A nanobody against a Dehalococcoidia monooxygenase

The target is an antibiotic biosynthesis monooxygenase from a Dehalococcoidia bacterium: MIVLIANLKVTEGKGNDVIEAFKEVVPKIRQDPGTVAYNILQAADDPDKITVYEKYENLEALQYHGQTEHFREFGRSTRDLFAGRAEITRYEEVV

The starting binder is a nanobody: QVQLQESGGGLVQAGDSLRLSCTTSGSTERIDLTGWFRQAPGEEREFGASINRRGSTFYADSVKGRFTISRDNAKNTVYLQMNSLKAEDTAVYYCAAFTLRRYVLFGFDYYWGQGTQVTVSS

Computed backbone of the complex, before any changes:
Amino acid sequence: MIVLIANLKVTEGKGNDVIEAFKEVVPKIRQDPGTVAYNILQAADDPDKITVYEKYENLEALQYHGQTEHFREFGRSTRDLFAGRAEITRYEEVV
Amino acid sequence: QVQLQESGGGLVQAGDSLRLSCTTSGSTERIDLTGWFRQAPGEEREFGASINRRGSTFYADSVKGRFTISRDNAKNTVYLQMNSLKAEDTAVYYCAAFTLRRYVLFGFDYYWGQGTQVTVSS
């Protein structure tokens, strides 16, 4: 299992726009082979504080996800909603 | 940090074959994925093919069956064998490398090469 947690750098005031963009693509992402989980979290007290929880069976599933047209199109269409690179950490699932 | 050097580009005729090479050097980071992208003038950079550290390959539909990505670990080199080239394959071809420590929301945060020009004349 590959587990990633991404803390997004959202452009100030664009948090809800980010959420709307994810609502369009997440159903397609969840159908990608070997994608176990793909969850978007918005902080209750800060609409611009957004975290993504991602879980893949293996490297091949992550490779597939990153290179689908729907995910690459999402990246192109949302470029202006972000102020920088996400902070992403890989985790091992221990329990 | 990872450095990438492409080679093997050039001018060929439609129907010809060409092999591109991408040599990686530098960083202590383990490369998880290496791929080839291409960009025609006025176009966005388009995914072509990738190979992961286990040898699993992935191809865009536009090149599937004509292009083959492969790896020589002893030389730290990834190859793109391009067969049955067409005029529409004319582009700058970029090698890209990814480590899991550089994964980003917009897909992979690649280390990029400088690019090598491939021109296919009819």

The site combines a helical face of the target, including L59, E60, Q63, Y64, Q67 and F71, with strand residues such as A6, L8 and I88 and the loop residues F82 and R85. Initially, the binder's CDR1 and CDR2 loops lie against the helical face, while CDR3 reaches toward target F82, R85 and I88.

Every structure and binding effect described here is computed, and none is measured. Numbering runs sequentially along each chain and follows no antibody scheme. Each step mutates the baseline, the best binder so far.

Step 1. Mutating N to T at position 52, L to F at 105 and D to E at 109 is predicted to compromise affinity. In the baseline, binder N52 hydrogen-bonds to target E60 and Q63, L105 grazes target A86 and I88, and D109 forms a salt bridge with target R85. The variant has no reliable pose, so its contacts cannot explain the loss. The baseline stays.

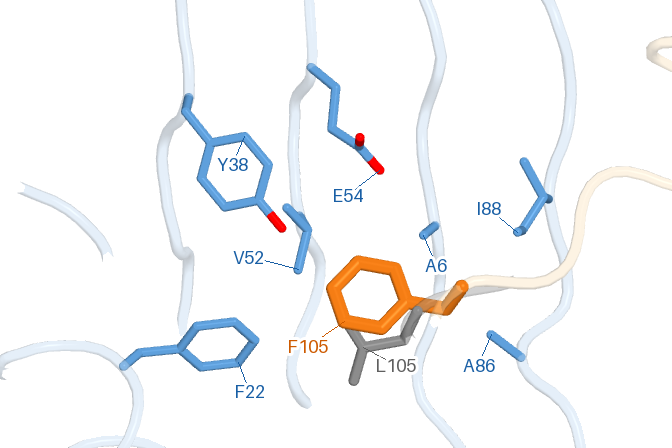
L to F at binder position 105 near target A6, F22 and I88, with old side chains gray, new ones orange and target residues blue. Here and below, any dashes link polar atoms that lie close in one sampled model; some don't hold up in repeat predictions, and the text doesn't count them.

Step 2. With D to Y at position 32, L to T at 33 and F to L at 108, the nanobody is expected to bind far worse than the baseline. Binder D32 rests on target L59, L33 on target Q63, and F108 on target L62, Q63 and G66. Smaller side chains at 33 and 108 may cover this helix poorly, though the new placement is uncertain. The mutations are dropped.

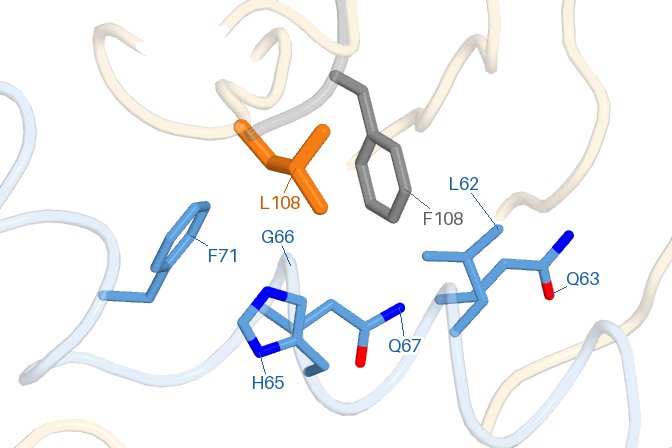
F to L at binder position 108, beside target L62, Q63 and G66.

Step 3. When N to T at position 52, V to T at 104 and L to F at 105 are introduced, predicted binding is essentially unchanged. Binder F105 reaches a largely nonpolar pocket formed by target A6, L8, F22, V52, E54 and F71, a natural setting for an aromatic ring. However, binder T52 lacks the asparagine's hydrogen bonds, T104 only brushes target I88, and D32 and R53 leave target L59. Gains and losses may cancel, and the baseline stays.

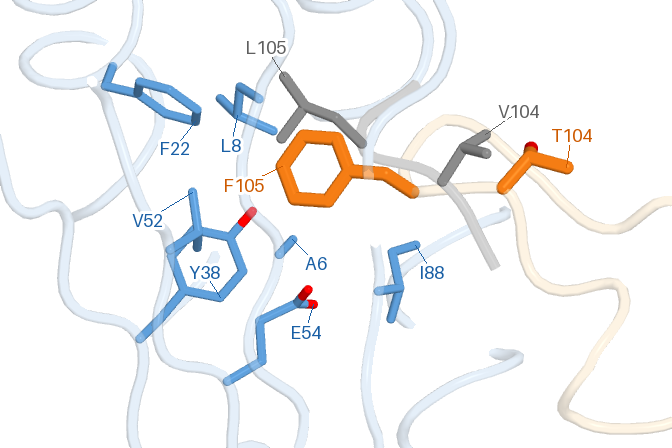
L to F at binder position 105 and V to T at 104, with target A6, L8, F22 and I88.

Step 4. A variant with D to T at position 32, R to Y at 54 and L to I at 105 should, by calculation, come out far behind the baseline. Tyrosine cannot reproduce the salt bridge from binder R54 to target E60, and isoleucine offers no ring for the pocket. Without a dependable model of the complex, neither can be singled out. The variant is discarded.

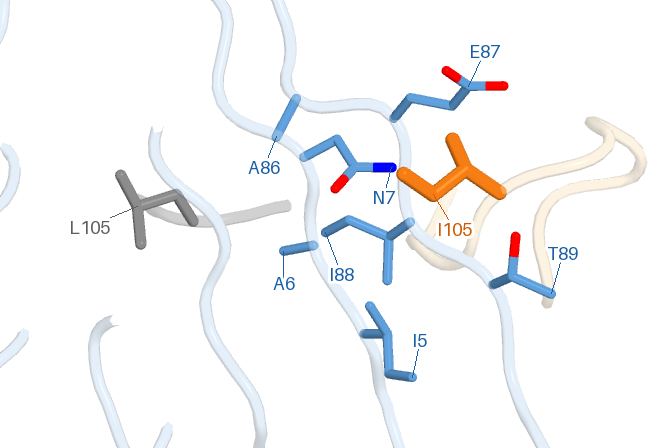
L to I at binder position 105, overlaid on the baseline pose near target A6, A86 and I88.

Step 5. Calculations indicate that N to T at position 52, F to L at 58 and D to E at 109 together disfavor complex formation. Binder F58 lies across target Q63, Y64 and Q67, next to the hydrogen bonds made by N52. No clear binding mode emerges, leaving the cause open and the baseline in place.

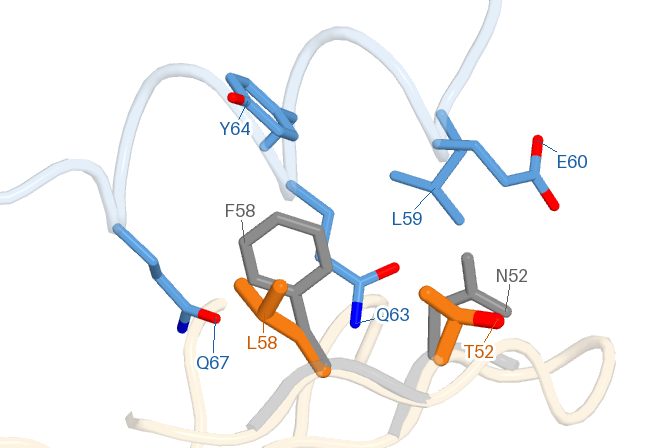
F to L at binder position 58 and N to T at 52, overlaid on the baseline pose near target E60, Q63 and Y64.

Step 6. Once L to Q at position 33, S to Y at 50 and L to F at 105 are made, the modelled interaction is undermined. The small hydroxyl side chain of binder S50 bonds to target Q63 and Q67, and L33 also touches that Q63. Tyrosine may be too bulky here, but the pose is unresolved. None of the mutations is kept.

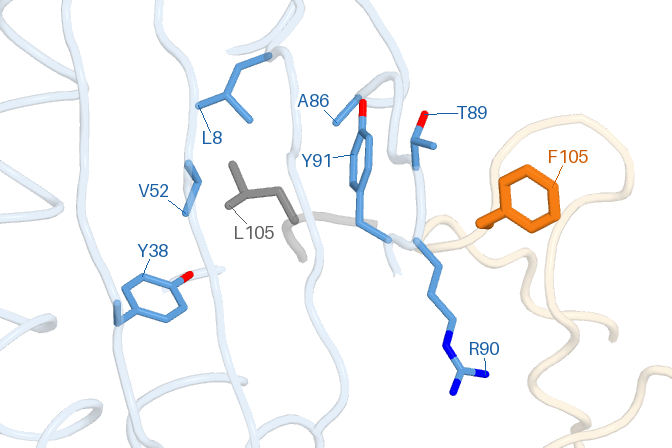
L to F at binder position 105, overlaid on the baseline pose near target L8, V52 and A86.

Step 7. Mutating N to Y at position 52, R to D at 102 and F to V at 106 sharply compromises predicted affinity. Aspartate would in principle relieve the repulsion between binder R102 and target R85. Yet valine removes the ring that meets target F82, and tyrosine may crowd target E60 and Q63. No trustworthy structure separates these effects, and the baseline stands.

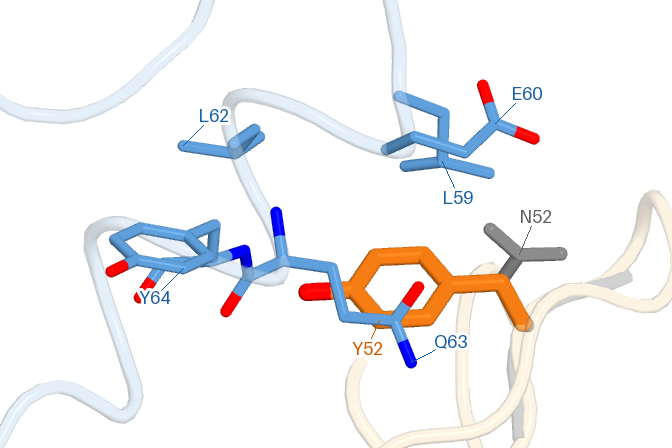
N to Y at binder position 52, overlaid on the baseline pose near target L59, E60 and Q63.

Step 8. Relative to the baseline, a variant with S to T at position 50, G to A at 107 and F to V at 108 is expected to bind far worse. Binder G107 skims target F71, and F108 covers target L62, Q63 and G66. Losing glycine's flexibility or the neighboring ring could unsettle CDR3, although the new contacts are unknown. The set is dropped.

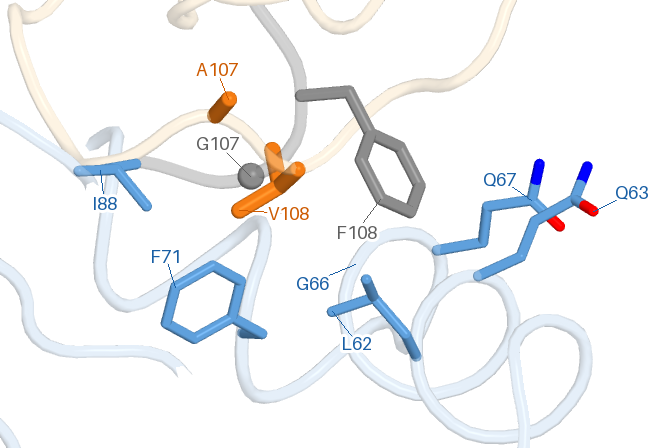
F to V at binder position 108 and G to A at 107, with target L62, G66 and F71.

Step 9. When R to L at position 53, F to Q at 108 and D to N at 109 are introduced, computed binding is greatly weakened. Binder R53 normally leans on target L59. Glutamine makes position 108 polar, and asparagine removes the charge paired with target R85. Any of these might matter, since the variant cannot be placed with confidence. The baseline stays.

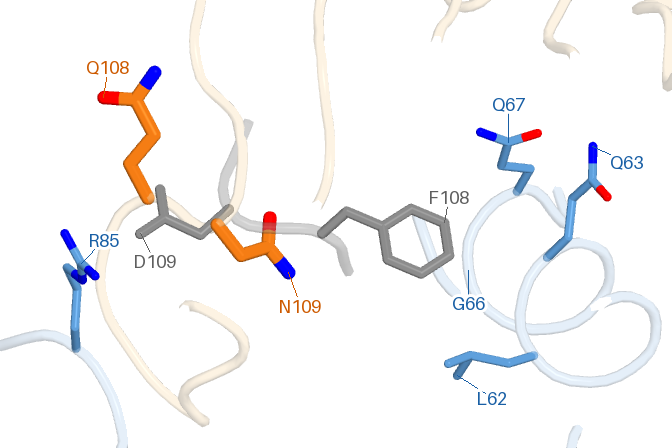
F to Q at binder position 108 and D to N at 109, overlaid on the baseline pose near target L62 and R85.

Step 10. Combining L to K at position 33, R to D at 102 and G to T at 107 should leave the nanobody far behind the baseline in predicted binding. A charge replaces the leucine against target Q63, and a branched residue replaces the glycine near target F71. The modelling settles on no pose to explain the loss, and nothing carries forward.

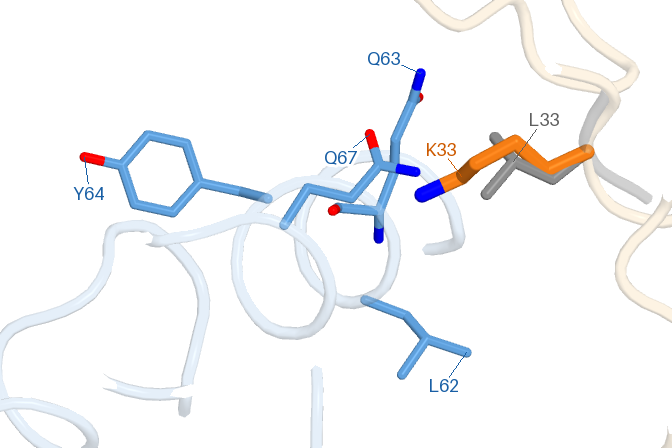
L to K at binder position 33, overlaid on the baseline pose near target Q63 and Q67.

Step 11. Calculations indicate that S to G at position 56, V to T at 104 and L to F at 105 together favor complex formation. The pose shifts. Binder F105 occupies the same pocket as in step 3, T104 moves to target R85, and L33 gains contact with target L59. Binder G56 gives up the serine's hydrogen bonds to target E60 and Q63. This variant differs from step 3 only in having G56 and retaining N52, so the pocket's apparent benefit seems to depend on CDR2. It becomes the baseline.

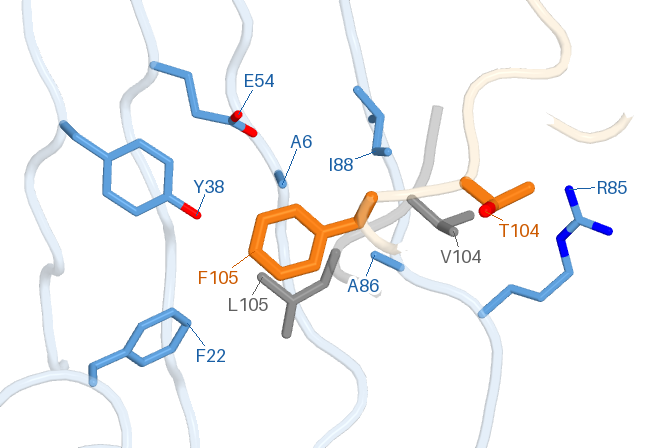
L to F at binder position 105 and V to T at 104, with target A6, F22 and R85.

Step 12. Once L to N at position 33, F to L at 58 and F to W at 105 are made, the predicted interaction is severely undermined. Tryptophan may overfill the pocket around target A6 and V52, while asparagine is a poorer partner for target L59. Both ideas remain conjecture without a credible pose. The step 11 baseline stays.

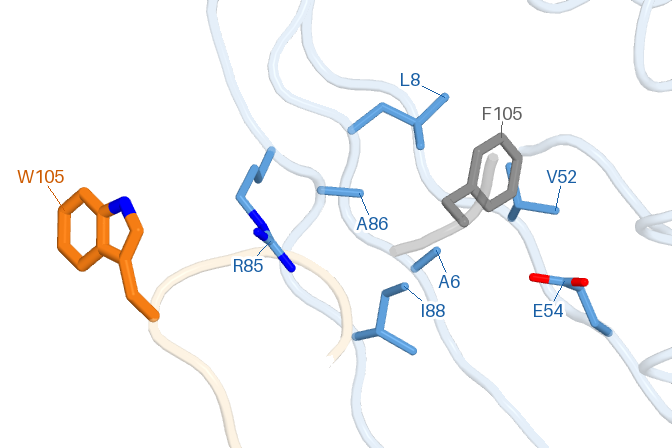
F to W at binder position 105, overlaid on the baseline pose near target A6, L8 and V52.

Step 13. Mutating F to L at position 58, Y to M at 103 and F to A at 106 is predicted to compromise affinity heavily. In the baseline, binder Y103 lies against target L4, L62 and I88, and F106 nestles among target F71, F74, G75 and F82. Removing both rings plausibly strips away much nonpolar packing, though the variant's geometry is uncertain. It is discarded.

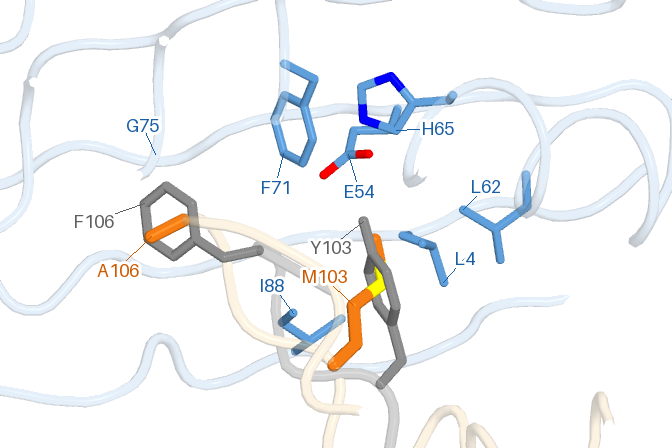
Y to M at binder position 103 and F to A at 106, with target L4, L62 and F71.

Step 14. With N to T at position 52, R to D at 54 and F to L at 58, the nanobody is expected to bind far better than the baseline. Binder T52 trades a hydrogen bond to target E60 for packing against both L59 and E60. Binder L58 keeps contact with target Y64 and adds Q63. Position 54 makes no stable contact before or after, so contacts do not explain any effect of its charge reversal. T52 and L58 also appear in the unfavorable step 5, suggesting that their value depends on the shifted pose or their companions. All three mutations enter the baseline.

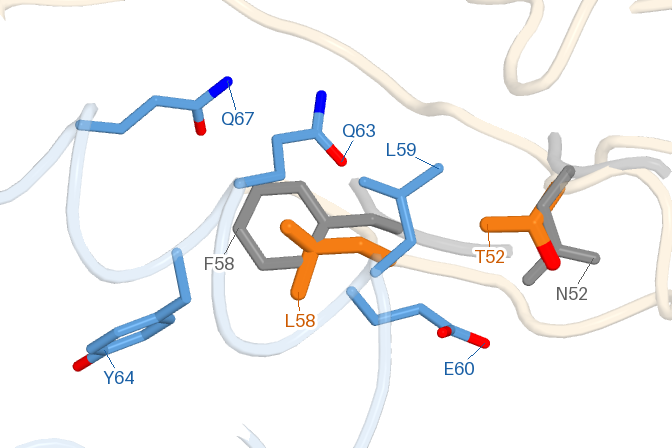
F to L at binder position 58 and N to T at 52, with target L59, E60, Q63 and Y64.

Step 15. When E to S at position 29, R to E at 101 and D to E at 109 are introduced, predicted binding is weakened. Binder D109 has by now lost its salt bridge to target R85, and the longer glutamate restores it. Positions 29 and 101 have no lasting target contact in either form, but binder F106 loses target F71. That loss may outweigh the ion pair. The baseline stays.

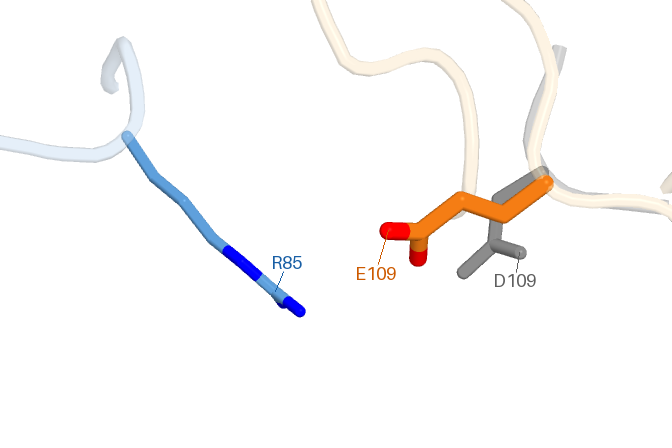
D to E at binder position 109, with target R85.

Step 16. A variant with E to S at position 29, F to G at 98 and D to E at 109 should, by calculation, come out ahead of the baseline. Binder E109 again pairs with target R85, and this time F106 keeps target F71. Binder G98 loses a faint contact with target L59, D32 replaces L33 against that residue, and S50 loses its hydrogen bond to target Q63. Compared with step 15, the difference lies in having G98, retaining R101, or both, perhaps through the shape of CDR3. The variant becomes the baseline.

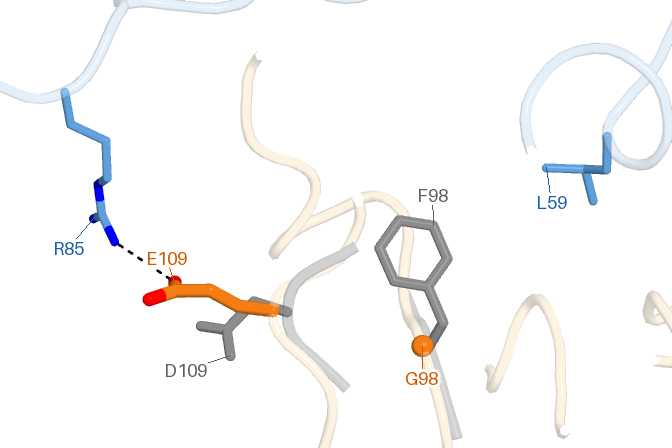
D to E at binder position 109 and F to G at 98, with target R85 and L59.

The best design carries the mutations of steps 11, 14 and 16, has a confidently modelled interface, and is predicted to bind far better than the start: QVQLQESGGGLVQAGDSLRLSCTTSGSTSRIDLTGWFRQAPGEEREFGASITRDGGTLYADSVKGRFTISRDNAKNTVYLQMNSLKAEDTAVYYCAAGTLRRYTFFGFEYYWGQGTQVTVSS

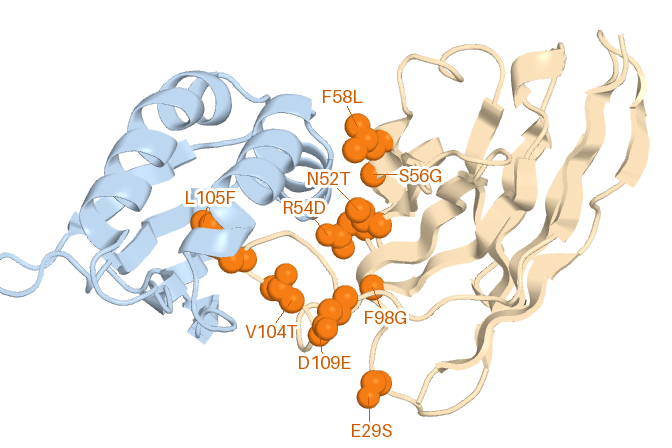
The final complex, with the target pale blue, the binder pale orange and side chains that differ from the start as orange spheres.

The predictions favor an aromatic CDR3 set into the target's nonpolar interior. Binder F105 fills the pocket at target A6, L8, F22, V52 and F71, flanked by binder Y103 on target L4 and L62 and binder F106 among target F71, F74 and F82. Against the helical face from target L59 to Y64, they favor modest, uncharged side chains at binder positions 33, 52 and 58. Binder E109 supplies a long acidic side chain for target R85, and Y110 a hydrogen bond to target Q63.

The predictions discourage shrinking binder positions 103, 106 or 108, replacing G107, putting tryptophan at 105, making 33 polar, or placing tyrosine at 50 or 52. Each of these is tried only alongside other mutations, so the warnings apply to combinations. Even F105 and E109 appear in unfavorable variants, and a good local contact seems to help only when the surrounding loops accommodate it.